An arginine on a helix of the target reaches toward both chains of the starting antibody, meeting acidic side chains and a tryptophan. The target is a heavy metal-binding domain-containing protein from Leadbettera azotonutricia, or possibly one domain of it.

Target sequence: MTILGSVQCNFYSMTYLGAGRISRANKQQAYIELMKEANKMYEGNFDIRNITIAHVGINVEHGNEFTANGAVVLAKNSGGSN

Starting antibody Fv: VH: EVQLVESGGGLVQPGRSLRLSCAASGFTFSSYDMHWARQVPGKGLEWVSGIGKYDSDIEYADSVKGRFAMSRDNAKNSLYLEMNSLRTEDTALYYCAKVEIPYDLGFTEYMDVWGQGTTVTVSS VL: DIQMTQSPSSLSASVGDRVTITCRASQSVGYFLSWYQQKPGKAPKLLINSQGTLQSGVPPWFSGSGSGTDFTLTISSLQPEDFATYYCQQDLFDPWTFGQGTKVEIK

In silico complex, binder last:
């Protein structure tokens, strides 16, 4: 596994289980948002591994705030060109 | 040894109800998410519903939402699926499954142990 | 919903053959894909989890590869006990979805 770097994002969701618990919807959104951030920084085929998510606060207008981190790795099925 | 034993299947007419049960043993039931999946004989597998170890995390496939209700009783090590307004397309072998979430902080959830299944036949 | 398409739908092979089964997702599922084996009359058995790890008791001649949309299960030397139907499953997007299955028959 070739590590290219790391990526972090924050996102909001109305879905939250409480007490630091991370729902499947939160996991889906974290992966999508991390991929958006990684696409700004890396070219070619990559993926994100070792993802962590934390609930960091509540926003009255946007809902619950989460932070997510991951390792950007070279994707095994890279077949594209930039 | 982790064991899951489903029961409560049978033959019913469309529009009727059934309640499936899954008896769990060999692991700390309350520490794990649990899912129901189903299989039409000779056809593929379909995820039906999942319940988190916390009672507020219950999700359903669109095809069953509003008709099925999943629940768990951690004191009895038991998982339940209340199936209402049954349709012929609900005919399947129903499995319960234990879900594993890897320690290394990956997001992956996979059904590492399945029961033997209980058959539901919905037919006029 | 994410559609998972397996190829081939069925195949026949001899003991000792190398067998390759592919699974294609309708959009990227990252690395969130697992493989299951189901023998006739039995419950599905997890072979390879979404982290690419062989489950305990799974023979070493099974391997999985791929990420994104294209994934491969390889049986490097088919044994008599390996005739079964094999399913891929993604766990990134709700609802979780399975491939339609690949039936492996022994000649």
């Amino acid at each position: 596994m070739t590590i290219l770097g790391s990526v972090q994002c924050n996102f909001y969701s109305m879905t939250y289980l409480g007490a630091g618990r991370i729902s499947r919807a939160n996991k889906q959104q974290a992966y999508i948002e991390l991929m958006k951030e990684a696409n700004k920084m890396y070219e070619g085929n990559f993926d994100i591994r070792n993802i962590t998510i934390a609930h960091v606060g509540i926003n009255v207008e946007h809902g619950n705030e989460f932070t997510a981190n991951g390792a950007v790795v070279l994707a095994k099925n890279s077949g594209g060109s930039n | 040894e982790v064991q899951l034993v489903e029961s409560g299947g049978g033959l019913v007419q469309p529009g009727r109800s059934l309640r499936l049960s899954c008896a769990a043993s060999g692991f700390t039931f309350s520490s794990y998410d649990m899912h129901w999946a189903r299989q039409v004989p000779g056809k593929g597998l379909e995820w039906v519903s999942g319940i988190g170890k916390y009672d507020s995390d219950i999700e359903y496939a669109d095809s069953v939402k509003g008709r099925f209700a999943m629940s768990r009783d951690n004191a009895k090590n038991s998982l339940y699926l209340e199936m209402n307004s049954l349709r012929t397309e609900d005919t399947a072998l129903y499995y319960c499954a234990k879900v594993e979430i890897p320690y290394d902080l990956g997001f992956t959830e996979y059904m590492d142990v399945w029961g033997q299944g209980t058959t539901v036949t919905v037919s006029s | 919903d994410i559609q998972m398409t397996q190829s081939p739908s069925s195949l026949s092979a001899s003991v000792g053959d190398r067998v390759t089964i592919t699974c294609r997702a309708s959009q990227s599922v990252g690395y969130f894909l697992s493989w299951y084996q189901q023998k006739p009359g039995k419950a599905p058995k997890l072979l390879i989890n979404s982290q690419g790890t062989l489950q305990s008791g799974v023979p070493p001649w099974f391997s999985g590869s791929g990420s994104g949309t294209d994934f491969t299960l390889t049986i490097s030397s088919l044994q008599p006990e390996d005739f079964a139907t094999y399913y891929c499953q993604q766990d990134l997007f709700d609802p979780w979805t399975f491939g339609q299955g690949t039936k492996v028959e022994i000649k």

Every structure and every effect on binding here comes from computation, not experiment. Numbering runs sequentially along each chain, and binder residues are marked VH or VL.

That arginine, target R24, starts in salt bridges with VH E59 and VL D94. Nearby, VH F107 lies against target K27, A30, I51 and I53. Each variant is built on, and compared with, the incumbent, the best design so far.

## Variant 1: VH D57L, VL F93S

Introduced into this binder, VH D57L and VL F93S are a predicted setback for binding. The original residues rest on target L17 and I32, respectively, and the variant cannot be placed reliably. Serine may be too small and polar to cover the isoleucine, though either swap could be responsible.

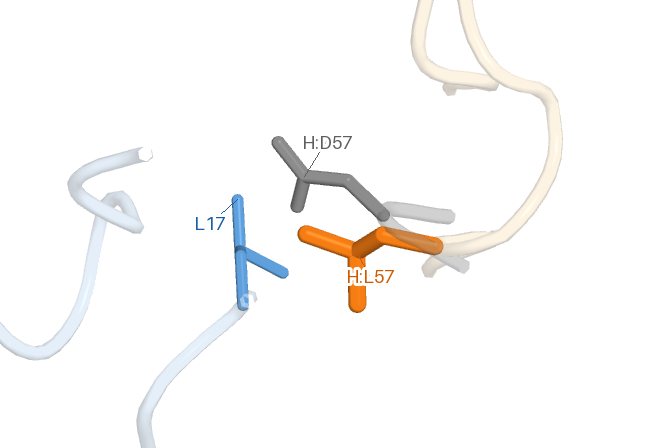
VH D57L beside target L17, with the old side chain gray, the new one orange and the target blue. Here and below, any dashes link polar atoms that lie close in one sampled model; the description keeps to bonds found in a majority of the models.

## Variant 2: VL Y31F, VL L92F

If VL Y31F and VL L92F go ahead, the incumbent is expected to remain the better binder. VL Y31 lies against target R49, and VL L92 against target Y31. Both also make backbone hydrogen bonds, which phenylalanine could keep in principle. Without a dependable pose, the missing hydroxyl and the added bulk are both suspects.

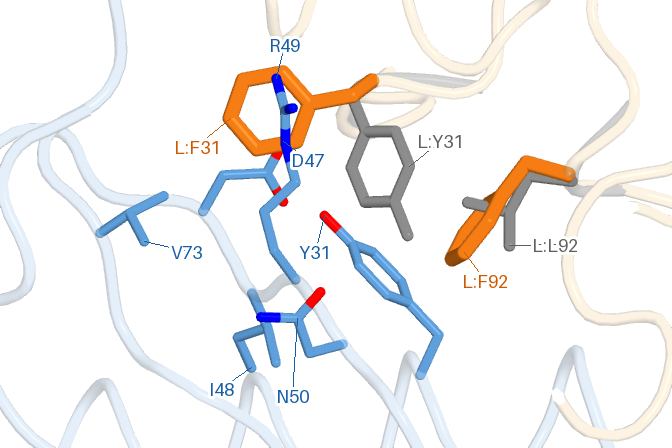
VL Y31F and L92F, overlaid on the earlier pose, near target Y31, D47 and R49.

## Variant 3: VH L105E, VH F107E

With VH L105E and VH F107E, the modelled complex seems about as tightly bound, and the incumbent stays. Charges replace the leucine on target T52 and the ring against target I51 and I53. That would ordinarily be costly, but the new pose is uncertain and the contacts do not explain the tie.

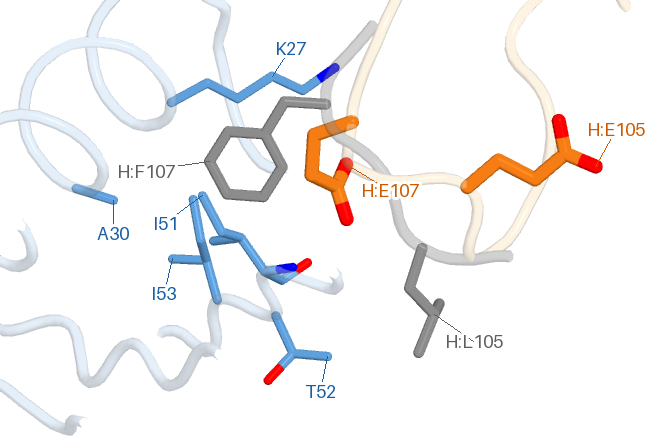
VH L105E and F107E, overlaid on the earlier pose, near target K27, I51, T52 and I53.

## Variant 4: VH I101S, VL L92K

The predicted interface after VH I101S and VL L92K is plausibly less stable. VH I101 only grazes target K27, whereas VL L92 sits against target Y31. Lysine may suit that aromatic surface less well than leucine, although no trustworthy pose confirms this.

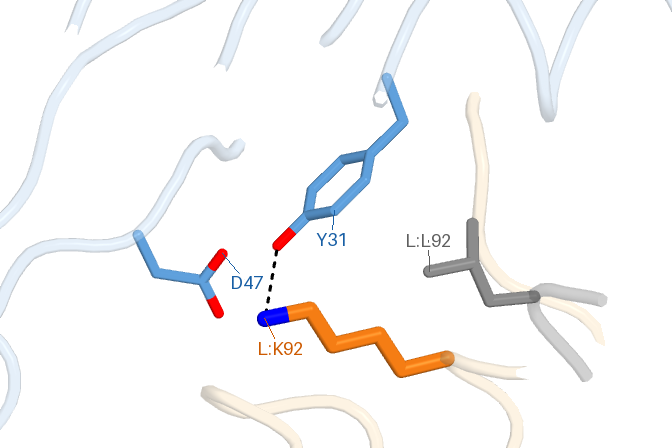
VL L92K with target Y31 and D47.

## Variant 5: VH L105R, VL Y31A

VH L105R and VL Y31A are computed to be a probable impairment. The model finds no clear placement. Alanine removes the ring that lies on target R49, while arginine, replacing the contact with target T52, may be repelled by an already basic site.

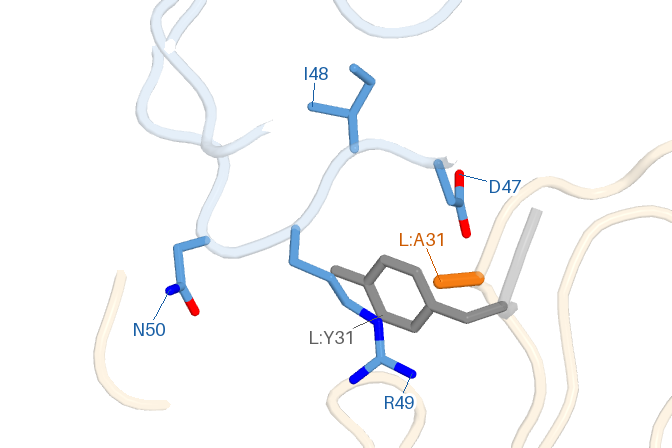
VL Y31A with target D47, I48, R49 and N50.

## Variant 6: VH F107Y, VL F93W

Predicted affinity after VH F107Y and VL F93W is improved. The tyrosine keeps most of the old ring's packing, adds target I22 and T52, and hydrogen-bonds to the backbone of target I53, while its own backbone bonds to target K27. The broader tryptophan covers target Q28 as well as I32.

The pose shifts, letting VL S28 hydrogen-bond to target Y31 and VL Y31 settle against target I48 and I51. Either swap may supply the gain, and both are carried forward.

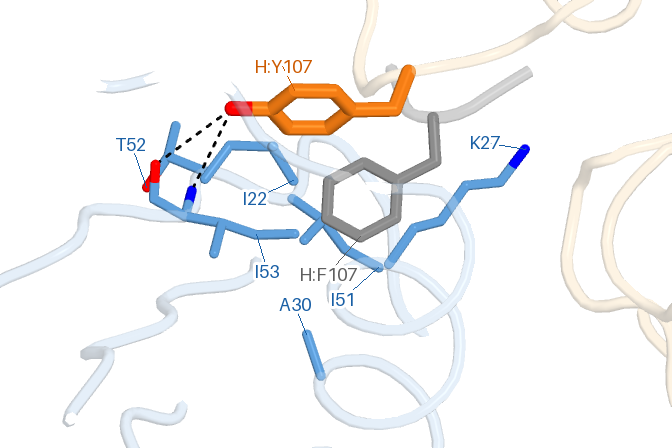
VH F107Y among target I22, K27, A30, I51, T52 and I53.

## Variant 7: VH L105E, VL G52D

Added to the new incumbent, VH L105E and VL G52D are a predicted improvement. VH position 105 makes no lasting contact before or after. The aspartate, unlike the glycine, reaches target R49 and forms a salt bridge, and VL S50 gains a backbone hydrogen bond to the same arginine. This pairing plausibly outweighs the loss of the bridge between VH E59 and target R24. Both swaps are kept.

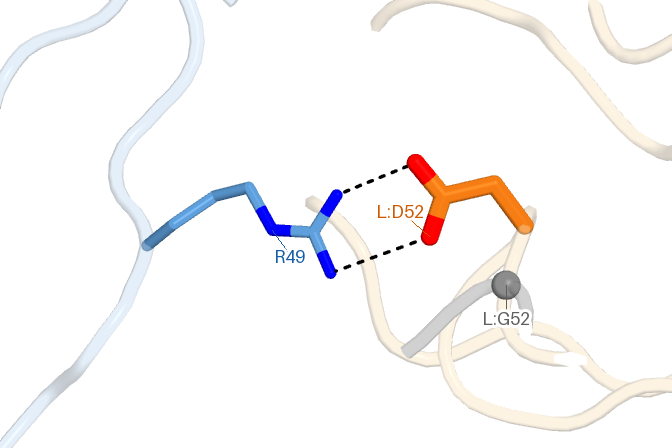
VL G52D with target R49.

## Variant 8: VH Y103L, VL D94A

If VH Y103L and VL D94A are made, the incumbent is predicted to be much the better binder. Alanine cannot keep the aspartate's hydrogen bond to target Q28. The leucine, replacing a tyrosine that brushes target I22, gains a backbone bond to target K27. However, the pose moves, and VH Y107 loses its bond and VL F32 its packing to that lysine, so the damage may extend beyond the swaps.

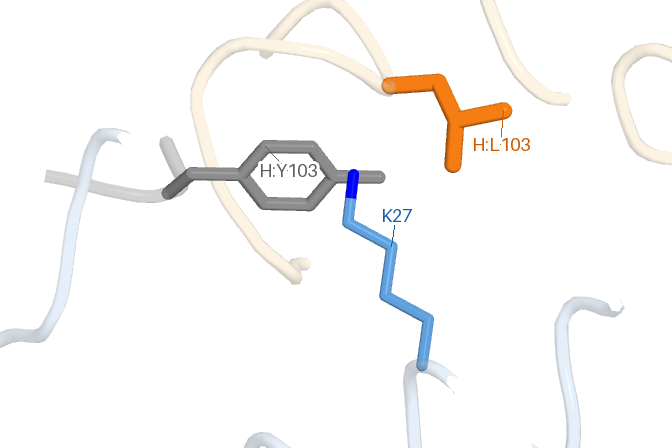
VH Y103L near target K27, with the old binder overlaid on the new pose.

## Variant 9: VH E109N, VL F32L

With VH E109N and VL F32L, the modelled complex seems far more loosely bound. Neutral asparagine gives up the salt bridge to target K27 and most of the contact with target R24. The VL ring that covers target K27 and I51 becomes a leucine on target Y31, in a different pose. Stripping the lysine of both a countercharge and a packing partner is a likely cause.

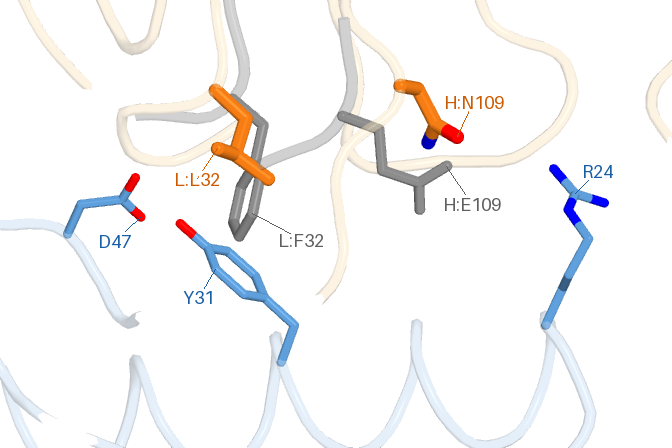
VL F32L and VH E109N near target R24, Y31 and D47, with the old binder overlaid on the new pose.

## Variant 10: VH E59A, VL S50L

After VH E59A and VL S50L, the computed interface is plausibly less stable. Alanine loses only a glancing contact with target R24, but leucine forfeits the backbone hydrogen bond to target R49, perhaps through its bulk. Elsewhere, VH Y107 leaves target I51 and VL D94 loses its bond to target Q28. New contacts between VH D57 and target R24 apparently do not compensate.

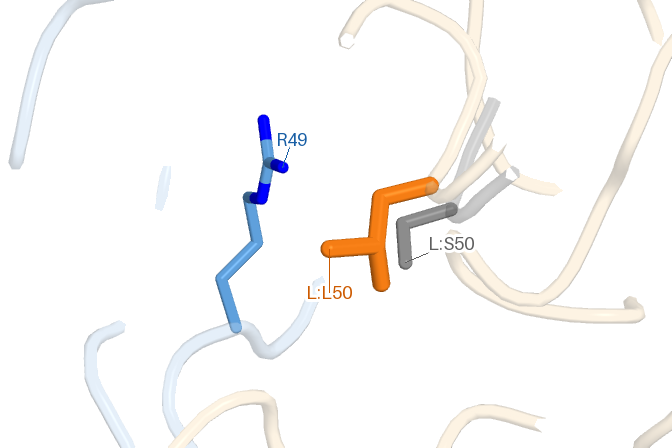
VL S50L with target R49.

## Variant 11: VH Y107V, VL S28F

The prediction for VH Y107V and VL S28F is a probable large impairment. Valine lacks the tyrosine's reach and its hydroxyl for the target I53 backbone, and phenylalanine cannot replace the serine's hydrogen bond to target Y31. With the pose unresolved, either loss could dominate.

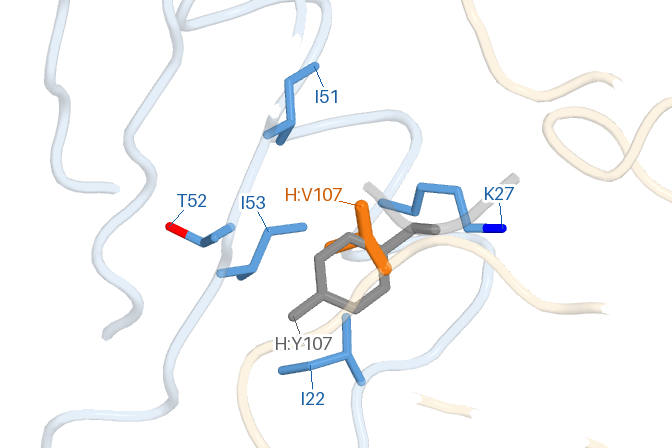
VH Y107V among target I22, K27, I51, T52 and I53.

## Variant 12: VH Y107L, VH T108N

Expected affinity after VH Y107L and VH T108N is about unchanged, so neither is kept. Leucine loses the hydrogen bond to target I53 but retains packing on target K27 and I53 and the backbone bond to that lysine. VH position 108 stays out of steady contact. New interactions, VH E105 with target R49 and VH D57 with target L17, may make up the difference.

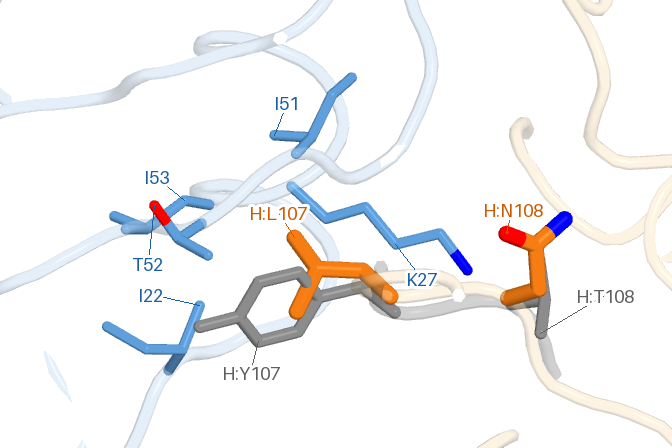
VH Y107L and T108N with target I22, K27, I51, T52 and I53.

## Variant 13: VH D55G, VH E100N

In this binder, VH D55G and VH E100N are a computed improvement for binding, and both are carried forward. Neither position holds the target before or after, yet VL Y31 gains a hydrogen bond to the backbone of target I51. An indirect effect on loop shape is possible, but the contacts leave the cause open.

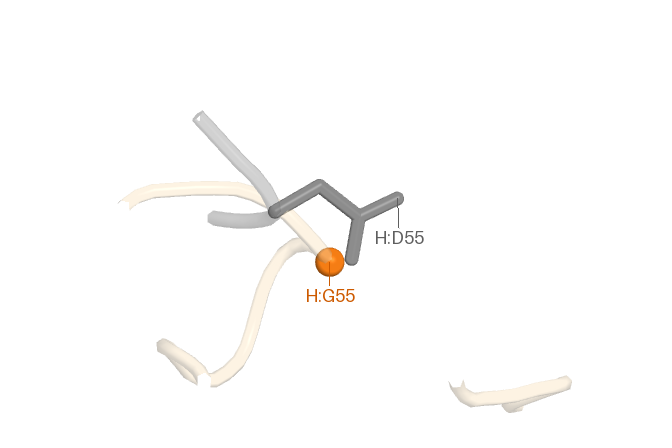
VH D55G, with no target residue near enough to draw.

## Variant 14: VL G30Y, VL Q51W

If VL G30Y and VL Q51W go ahead, the incumbent is expected to bind far better than the variant. The glycine skims target Y31 and D47, and the glutamine skims target R49. No reliable pose emerges with the large rings, which may crowd this edge of the interface.

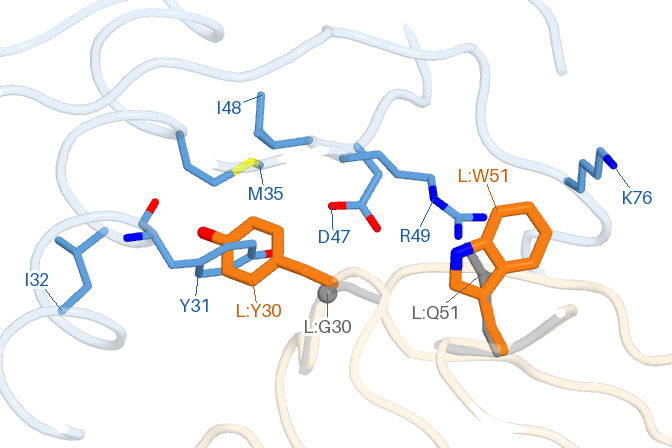
VL G30Y and Q51W, overlaid on the earlier pose, near target Y31, D47 and R49.

## Variant 15: VH D57P, VL G30N

With VH D57P and VL G30N, the predicted complex seems much more loosely bound. Faint contacts become fuller: proline rests on target L17, and asparagine meets target Y31 and D47 and bonds to the target I48 backbone. However, VL Y31 and VL F32 both lose hold of target I51, suggesting that the new contacts displace more valuable ones.

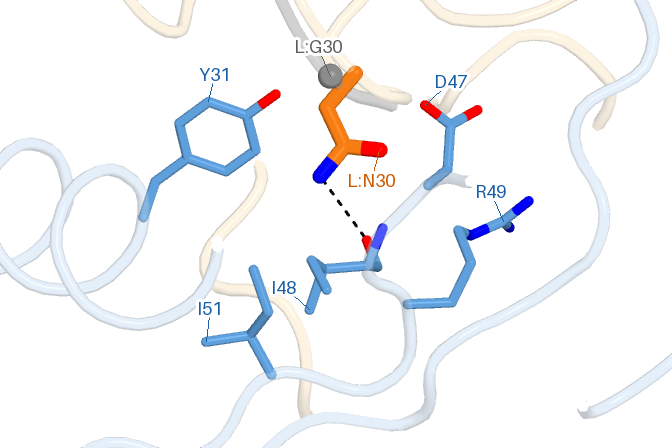
VL G30N with target Y31, D47, I48, R49 and I51.

## The resulting design

The best design is variant 13, predicted to bind far better than the start, with moderate confidence in its modelled interface. It carries VH D55G, E100N, L105E and F107Y, and VL G52D and F93W.

Final sequence: VH: EVQLVESGGGLVQPGRSLRLSCAASGFTFSSYDMHWARQVPGKGLEWVSGIGKYGSDIEYADSVKGRFAMSRDNAKNSLYLEMNSLRTEDTALYYCAKVNIPYDEGYTEYMDVWGQGTTVTVSS VL: DIQMTQSPSSLSASVGDRVTITCRASQSVGYFLSWYQQKPGKAPKLLINSQDTLQSGVPPWFSGSGSGTDFTLTISSLQPEDFATYYCQQDLWDPWTFGQGTKVEIK

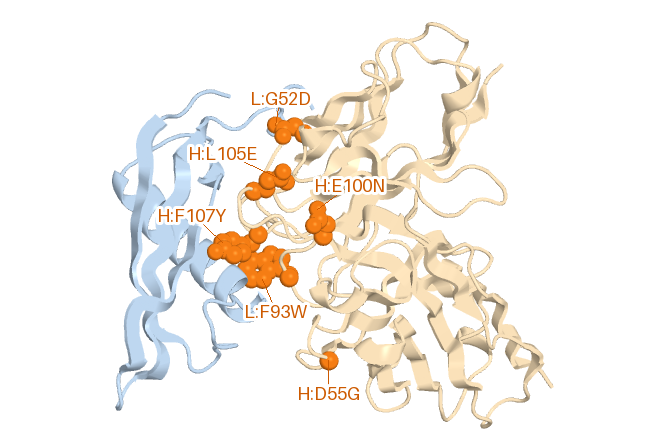
The final complex, with the target pale blue, the binder pale orange and the changed side chains as orange spheres.

The predictions favor acidic partners for the target's basic residues. VH E59, VH E109 and VL D94 pair with target R24, VH E109 and VL D91 with target K27, and VL D52 with target R49.

They also favor broad side chains over the target's nonpolar surfaces: VL Y31 and F32 on target I51, VL L92 on target Y31, and VL W93 on target Q28 and I32. Tyrosine at VH 107 both packs and bonds to the target backbone, although a variant with leucine there holds level.

Small residues appear preferable at VL 28, 30 and 50, particularly glycine at VL 30. The predictions argue against adding bulk there, shrinking the VL rings, or neutralizing VH E109 or VL D94. Because the swaps come in pairs, each single-position preference remains an inference.